# Nanobody variants against a Bacillaceae DUF3813 domain-containing protein

Target, a DUF3813 domain-containing protein from Bacillaceae: MRNELFGRAKKAVELAYNSNGSQPELIAKARNELSSAFANSTIAEQAQLHQMQDLLDSLENSIQIE

Starting nanobody (VHH), numbered sequentially along the chain: QVQLQESGGGLVQPGGSLRLSCAASGFTGGFKFSSWVRQAPGEGREWVSTINLDGSLTYYADSVEGRFTIARDNVKNTLYLLMDSLKSDDTAVYYCARVPSNSGLGGRFYWGQGTQVTVSS

Here is the predicted structure of the unmutated complex.
Amino acid sequence: MRNELFGRAKKAVELAYNSNGSQPELIAKARNELSSAFANSTIAEQAQLHQMQDLLDSLENSIQIE
Amino acid sequence: QVQLQESGGGLVQPGGSLRLSCAASGFTGGFKFSSWVRQAPGEGREWVSTINLDGSLTYYADSVEGRFTIARDNVKNTLYLLMDSLKSDDTAVYYCARVPSNSGLGGRFYWGQGTQVTVSS
């Protein structure tokens, strides 16, 4: 993979999503993986990383509603 | 202001199909994230699928991948969930949840009132 950290971050986001948002540690791990991925990311990849961060933020806010 | 209304739910036999729709009103812009979330009686919410504005990011829960398809119509500002190969475990109230594009980072999901899907023989 051209950017191993980008691929790992994308997988971590998928794993947090597949937990149905019920495991905060998976969300926290996905955030760490996203932050780490920026070091070797292209501008286009950084844009996708920001969208993934935004999605995680919106998901986390939604699992706290109720 | 943003109002979401789901439709298309109903009673269906195992193996059947349904298409859920989510109409938006009170907002003319797009939605940067759009999701279907379901809740069975006595259980927590399960995030079924999410799609972003241009469809470049899509996620499915493992429990529905391969059977459900999320889609959006940006002209009608409508969100869909195509459900195939339905099982009794899919019985739940299905909610539409969307984040307007003009939201800041971590914008909140607006929720519809839900549509009941019942899979029973």

Binding was never measured, and every structure and outcome here is a computed prediction.

## CDR3 and CDR2

S56L/G107D/F109N was likely a setback relative to the starting nanobody, the first parent sequence. In the parent, the binder's Gly107 backbone hydrogen-bonded to target Ser58, Phe109 lay against target Ser58 and Ser62, and Ser56 grazed target Gln51. The variant could not be placed reliably, so no single swap could be blamed.

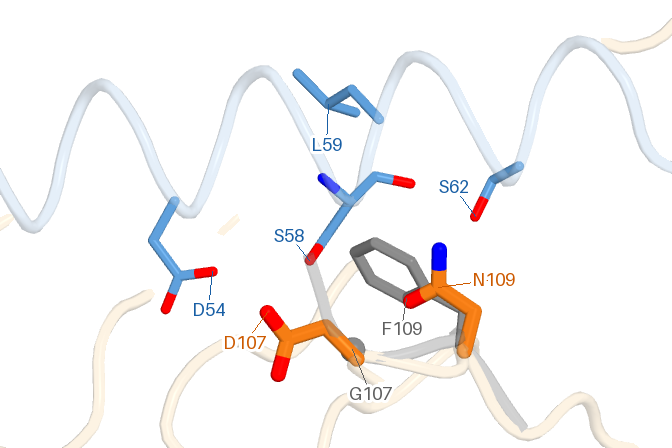
F109N and G107D laid onto the parent's pose, with old side chains gray, new ones orange, and target Asp54, Ser58, Leu59 and Ser62 blue. In every panel, a dashed line is a polar contact in that particular model; the text follows the consensus of the predictions, so the two can differ.

With L105P, binding would probably be improved, and this variant became the parent sequence. Binder Leu105 had rested on target Asp54, which proline only brushed, while framework Trp47 gained packing and a backbone hydrogen bond with target Asn20. Proline may have steadied CDR3, but the local contacts did not explain the gain.

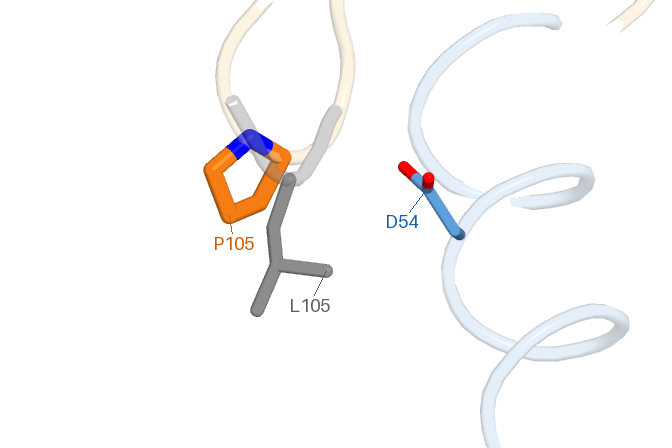
L105P beside target Asp54.

Once N52L/Y59W was in the sequence, predicted affinity was lower. Binder Leu52 touched target Gln51 but could not keep asparagine's hydrogen bond to it. Binder Trp59 reached target Lys10 and Met52 while leaving Tyr17, which also lost backbone hydrogen bonds from binder Ser49 and Thr50. Neither swap was kept.

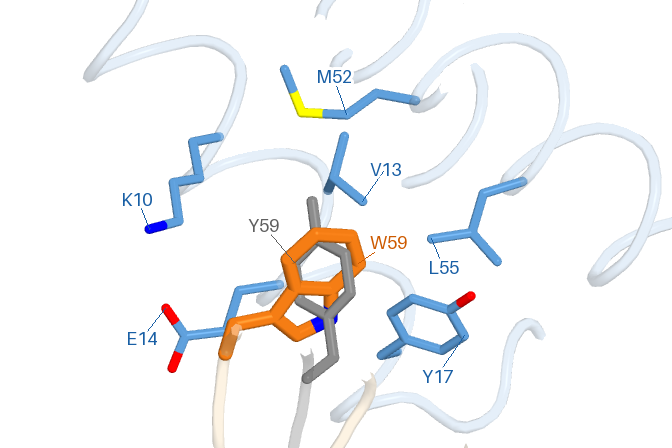
Y59W among target Lys10, Val13, Glu14, Tyr17, Met52 and Leu55.

Assessed Y59W/N102D/F109W; the binder outperformed the parent sequence in the prediction, and all three swaps were carried forward. Binder Trp59 hydrogen-bonded to the backbone of target Lys10 and spread over that residue, Val13, Glu14, Met52 and Leu55. Binder Trp109 covered target Tyr17, Leu55 and Ser58, while binder Asp102, like the asparagine before it, made no lasting contact. The rings may have complemented each other, with Trp109 taking up the tyrosine that position 59 had left.

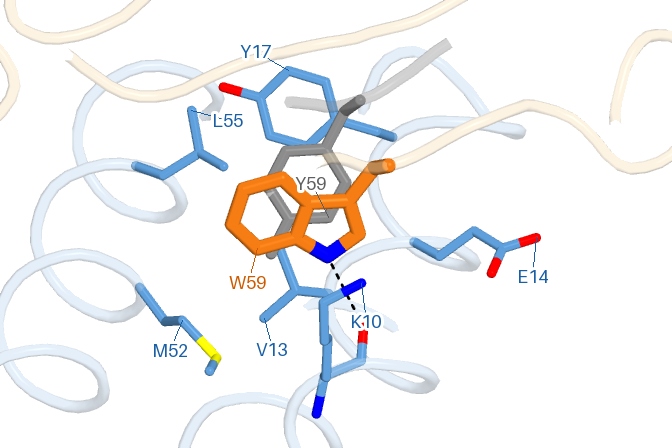
Y59W with target Lys10, Val13, Glu14, Tyr17, Met52 and Leu55.

## Around target Gln51 and Asp54

N52Y was likely a major setback. Binder Asn52 had hydrogen-bonded to target Gln51, and with tyrosine there, no dependable binding mode emerged. The ring was perhaps too large to reproduce that close polar contact.

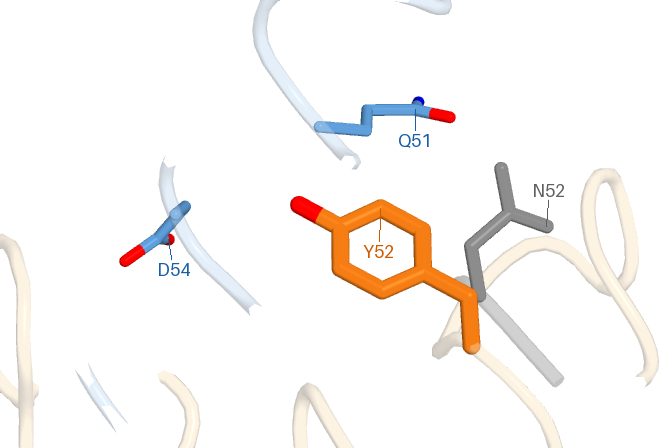
N52Y near target Gln51 and Asp54.

If K32L were made, binding would probably be severely compromised. Binder Lys32 had formed a salt bridge with target Asp54, which the uncharged leucine hardly reached. The binder's Gly106 also lost its backbone bond to that aspartate, and its Trp59 and Trp109 lost some packing, suggesting that the charge pair helped seat the wider interface.

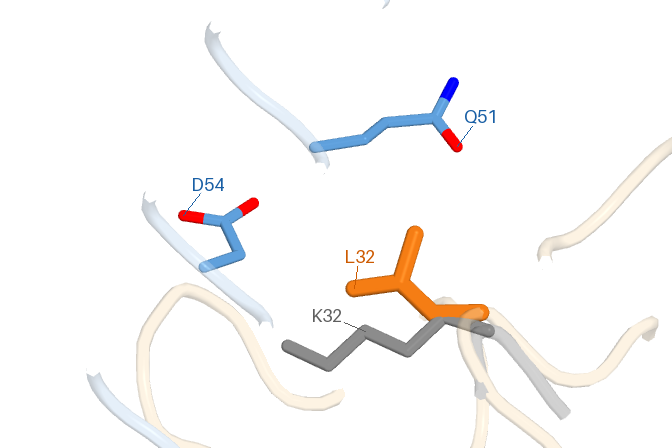
K32L near target Gln51 and Asp54.

With K32N/N52R/V99M in place, expected affinity was much lower. The swaps removed the binder's partners for target Asp54 and Gln51 and enlarged its Val99, which had only skimmed target Ser58. The modelled complex was too uncertain to read, though the outcome fitted the single swaps at positions 32 and 52.

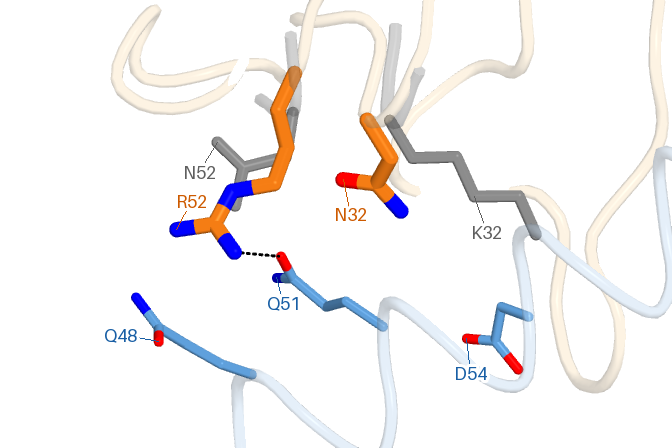
N52R and K32N with target Gln48, Gln51 and Asp54.

Assessed N52S; the binder was predicted to fall far below the parent sequence. Serine stayed polar but scarcely reached target Gln51, and the hydrogen bond disappeared. Asparagine's length and amide geometry seemed to matter more than polarity alone.

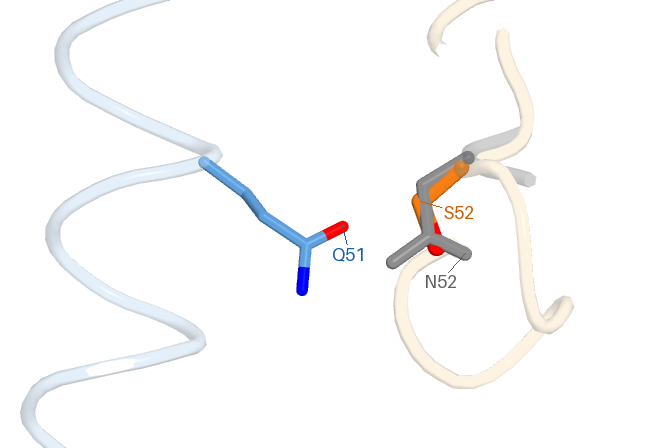
N52S beside target Gln51.

## Nonpolar contacts of CDR1 and CDR2

L57G was likely a step backward. Binder Leu57 had leaned on target Lys10 and Gln48, whereas glycine held no steady contact. The neighbouring binder Ser56 also lost its hydrogen bond to target Gln48, so the leucine may have supported the loop as well as covering the target.

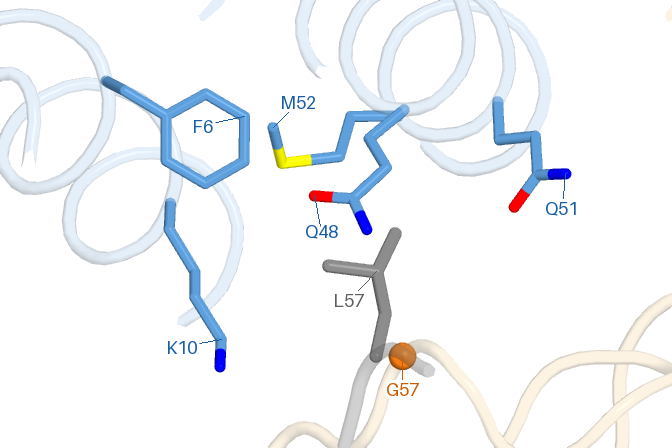
L57G with target Phe6, Lys10, Gln48, Gln51 and Met52.

If N52S/W59Y were introduced, binding would probably be weakened. Binder Ser52 lost touch with target Gln51, and binder Tyr59 traded target Lys10 and Met52 for Tyr17. The penalty was milder than for N52S alone, a hint that tryptophan was not the better residue at position 59 in every background.

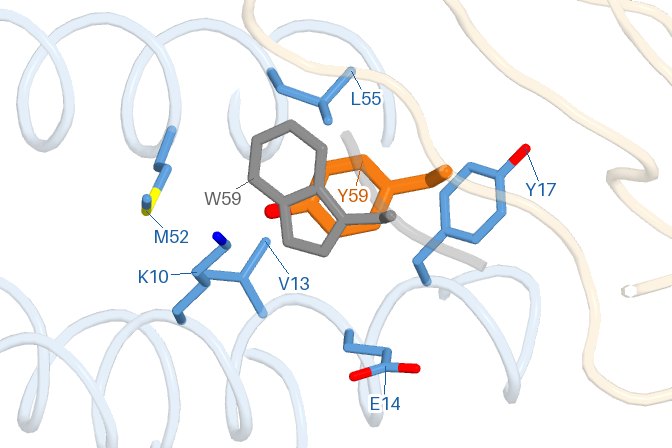
W59Y among target Lys10, Val13, Glu14, Tyr17, Met52 and Leu55.

Once F33H/W59N was in the sequence, computed affinity dropped sharply. Binder Phe33 had covered target Gln51, Asp54 and Leu55, and binder Trp59 had met that same leucine within a broader patch. Smaller, more polar residues plausibly buried this surface poorly, but there was no trustworthy pose to confirm it.

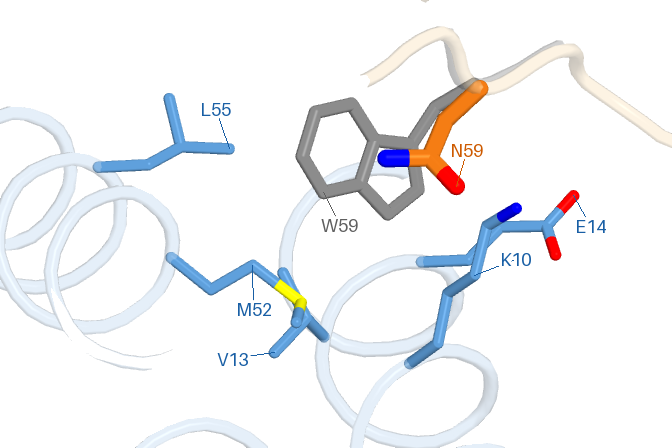
W59N with target Lys10, Val13, Glu14, Met52 and Leu55.

Assessed F33W/V99Y; the modelled binder greatly underperformed the parent sequence. Its Trp33 and Tyr99 added hydrogen bonds to target Ser58 and Asn61, respectively. However, the pose shifted, and binder Asn52 and Ser56 lost their bonds to target Gln51 and Gln48. The extra bulk appeared to buy new contacts at the expense of CDR2.

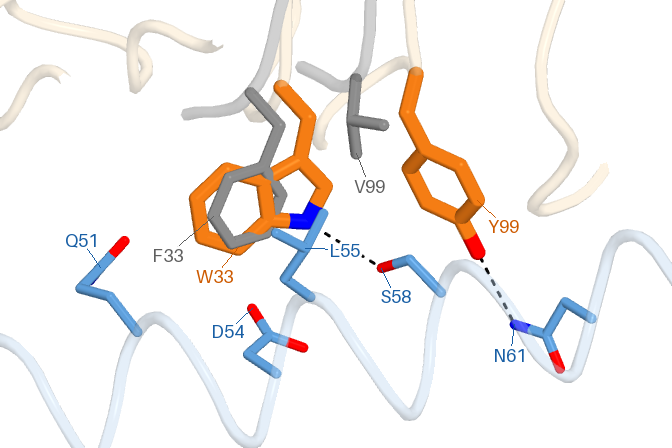
F33W and V99Y with target Gln51, Asp54, Leu55, Ser58 and Asn61.

N52Y/S56T/L57F was likely a large loss. The original binder residues had engaged target Gln51, Gln48 and Lys10, and their bulkier replacements yielded no convincing placement. N52Y alone had done similar harm, so little could be concluded about the other two swaps.

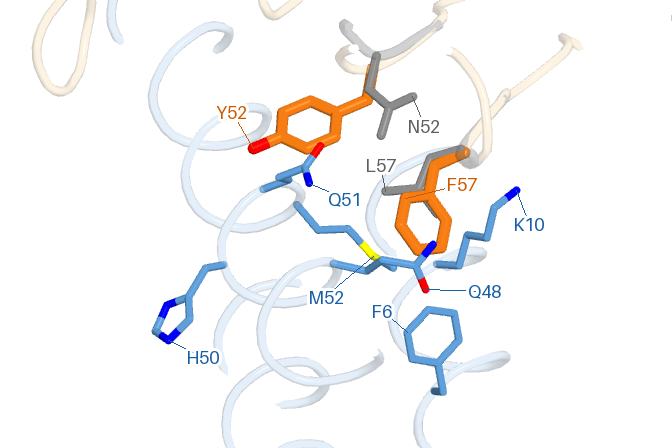
L57F and N52Y laid onto the parent's pose, near target Phe6, Lys10, Gln48, His50, Gln51 and Met52.

With K32Y/F33L/W59Y, binding would probably be badly impaired. The variant gave up the charge that paired with target Asp54 and shrank two side chains that met target Leu55. Its position on the target remained uncertain, although the result agreed with K32L, which had also removed that charge.

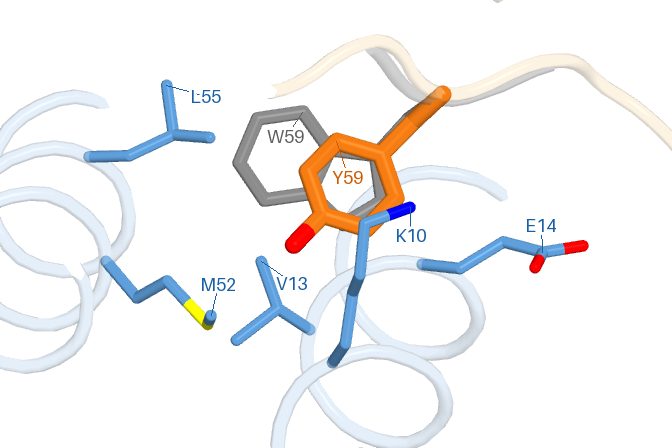
W59Y laid onto the parent's pose, with target Lys10, Val13, Glu14, Met52 and Leu55.

## CDR3 and the neighbouring loops

Once G104A/P105R was in the sequence, predicted affinity was higher, and this variant became the parent sequence. Binder Pro105 had only grazed the target, whereas arginine lay along target Gln53, Asp54 and Asp57 and formed a salt bridge with Asp57. This seemed to outweigh the nearby positive charge of target Arg31. Binder Ala104, like the glycine, just brushed target Asp54, but the two swaps were not tested separately.

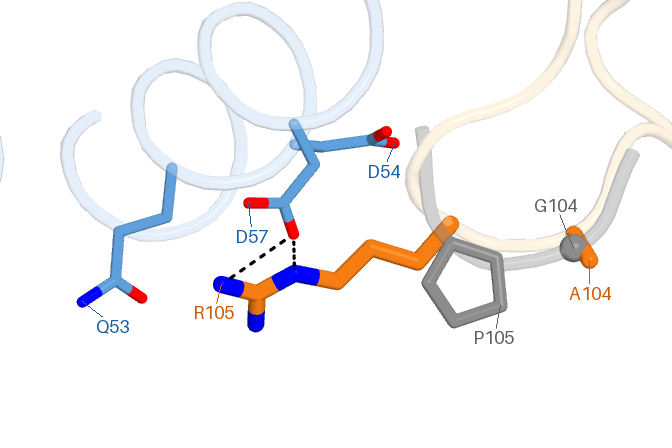
P105R and G104A with target Gln53, Asp54 and Asp57.

Assessed N52S/G106E; the binder was predicted to trail the parent sequence by a wide margin. Its Ser52 did hydrogen-bond to target Gln51 this time, but Glu106 lost glycine's backbone bonds to target Asp54 and Asn61, and binder Arg105 left target Gln53. Glutamate may have been repelled by this acidic stretch, though N52S had already been costly alone.

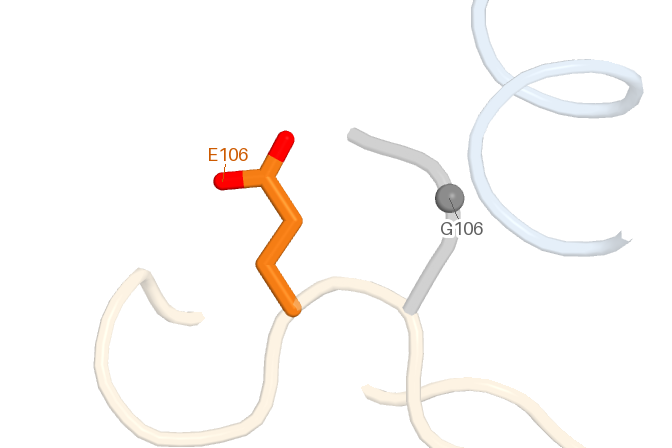
G106E with the parent binder laid onto the new pose and no target residue close enough to draw.

F33L/G106L was likely a setback. Binder Leu33 kept phenylalanine's target partners, while Leu106 exchanged the backbone hydrogen bonds for glancing contact with target Asp57, Ser58 and Asn61. Both a charged and a neutral replacement had now lost those bonds, suggesting a loop shape suited to glycine, although neither was tested alone.

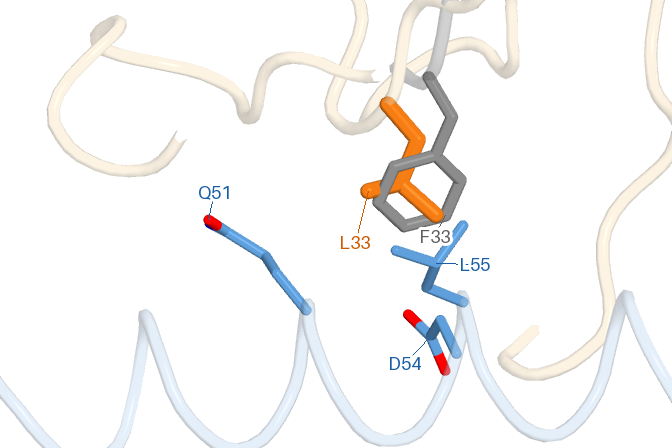
F33L against target Gln51, Asp54 and Leu55.

If T50V/G107H were made, binding would probably be heavily compromised. Binder position 50 switched from target Leu55 to Tyr17. Binder His107 pressed against target Asp54, Asp57 and Ser58 but lacked glycine's backbone bond to Ser58. The side chain may have held the loop away, though either swap could have contributed.

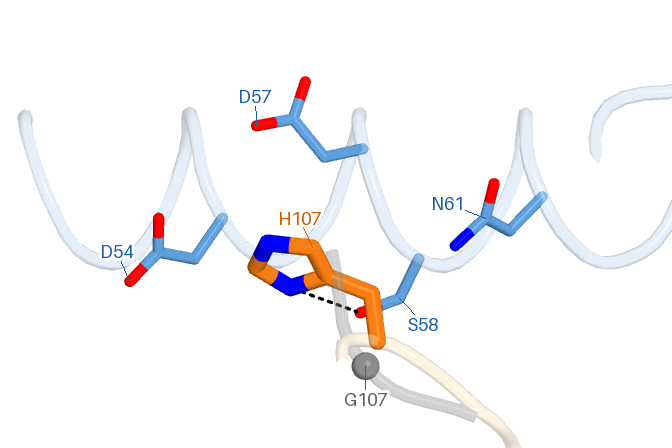
G107H with target Asp54, Asp57, Ser58 and Asn61.

With N52Y placed in the current parent sequence, expected affinity was far lower. Here the tyrosine settled on target Met52 and Leu55, but the bond to target Gln51 was gone, as was that from binder Ser56 to target Gln48. Added nonpolar contact apparently could not replace these polar links.

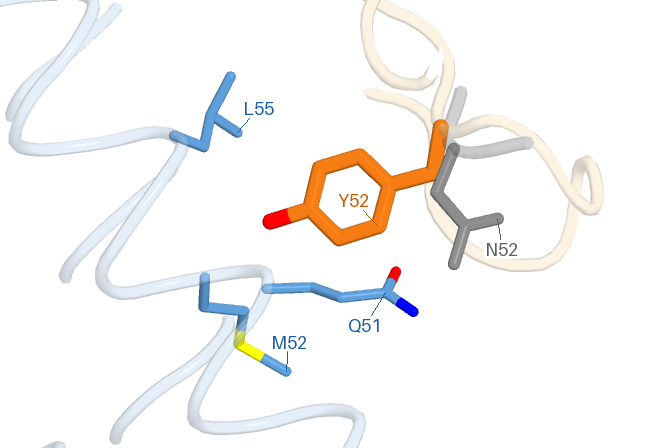
N52Y with target Gln51, Met52 and Leu55.

## The whole interface

The best design carried Y59W/N102D/G104A/L105R/F109W relative to the start, was predicted to be far better, and had a confidently modelled interface.

Final sequence: QVQLQESGGGLVQPGGSLRLSCAASGFTGGFKFSSWVRQAPGEGREWVSTINLDGSLTWYADSVEGRFTIARDNVKNTLYLLMDSLKSDDTAVYYCARVPSDSARGGRWYWGQGTQVTVSS

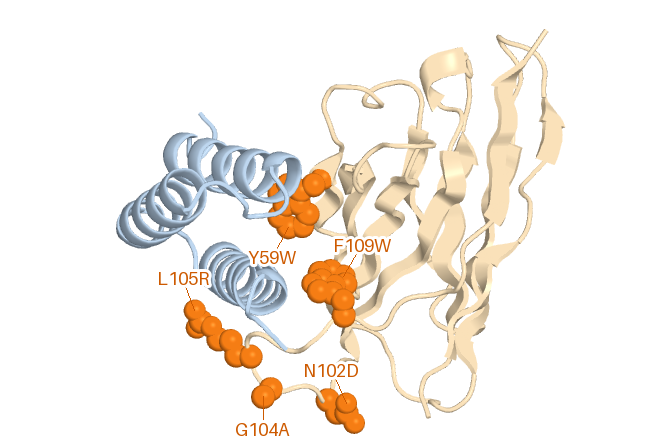
The final complex, with the target pale blue, the binder pale orange, and side chains that differ from the start as orange spheres.

The predictions favored positive binder residues facing the target's aspartates, with Lys32 at Asp54 and Arg105 at Asp57. They also favored binder Asn52 as the partner for target Gln51, since every variant replacing it fared worse. Nonpolar coverage came from binder Phe33, Trp59 and Trp109 around target Leu55, and from binder Leu57 against target Phe6, Lys10 and Gln48. Binder Gly106 and Gly107 supplied backbone bonds to target Asp54, Asn61 and Ser58. Single swaps directly supported the binder's Lys32, Asn52 and Leu57, while the other preferences rested on combined swaps.

The predictions disfavored removing the charge at binder position 32, shortening or enlarging Asn52, and stripping the side chain from position 57. Less directly, they argued against replacing either glycine at 106 and 107, putting small polar residues at both 33 and 59, or adding bulk at both 33 and 99.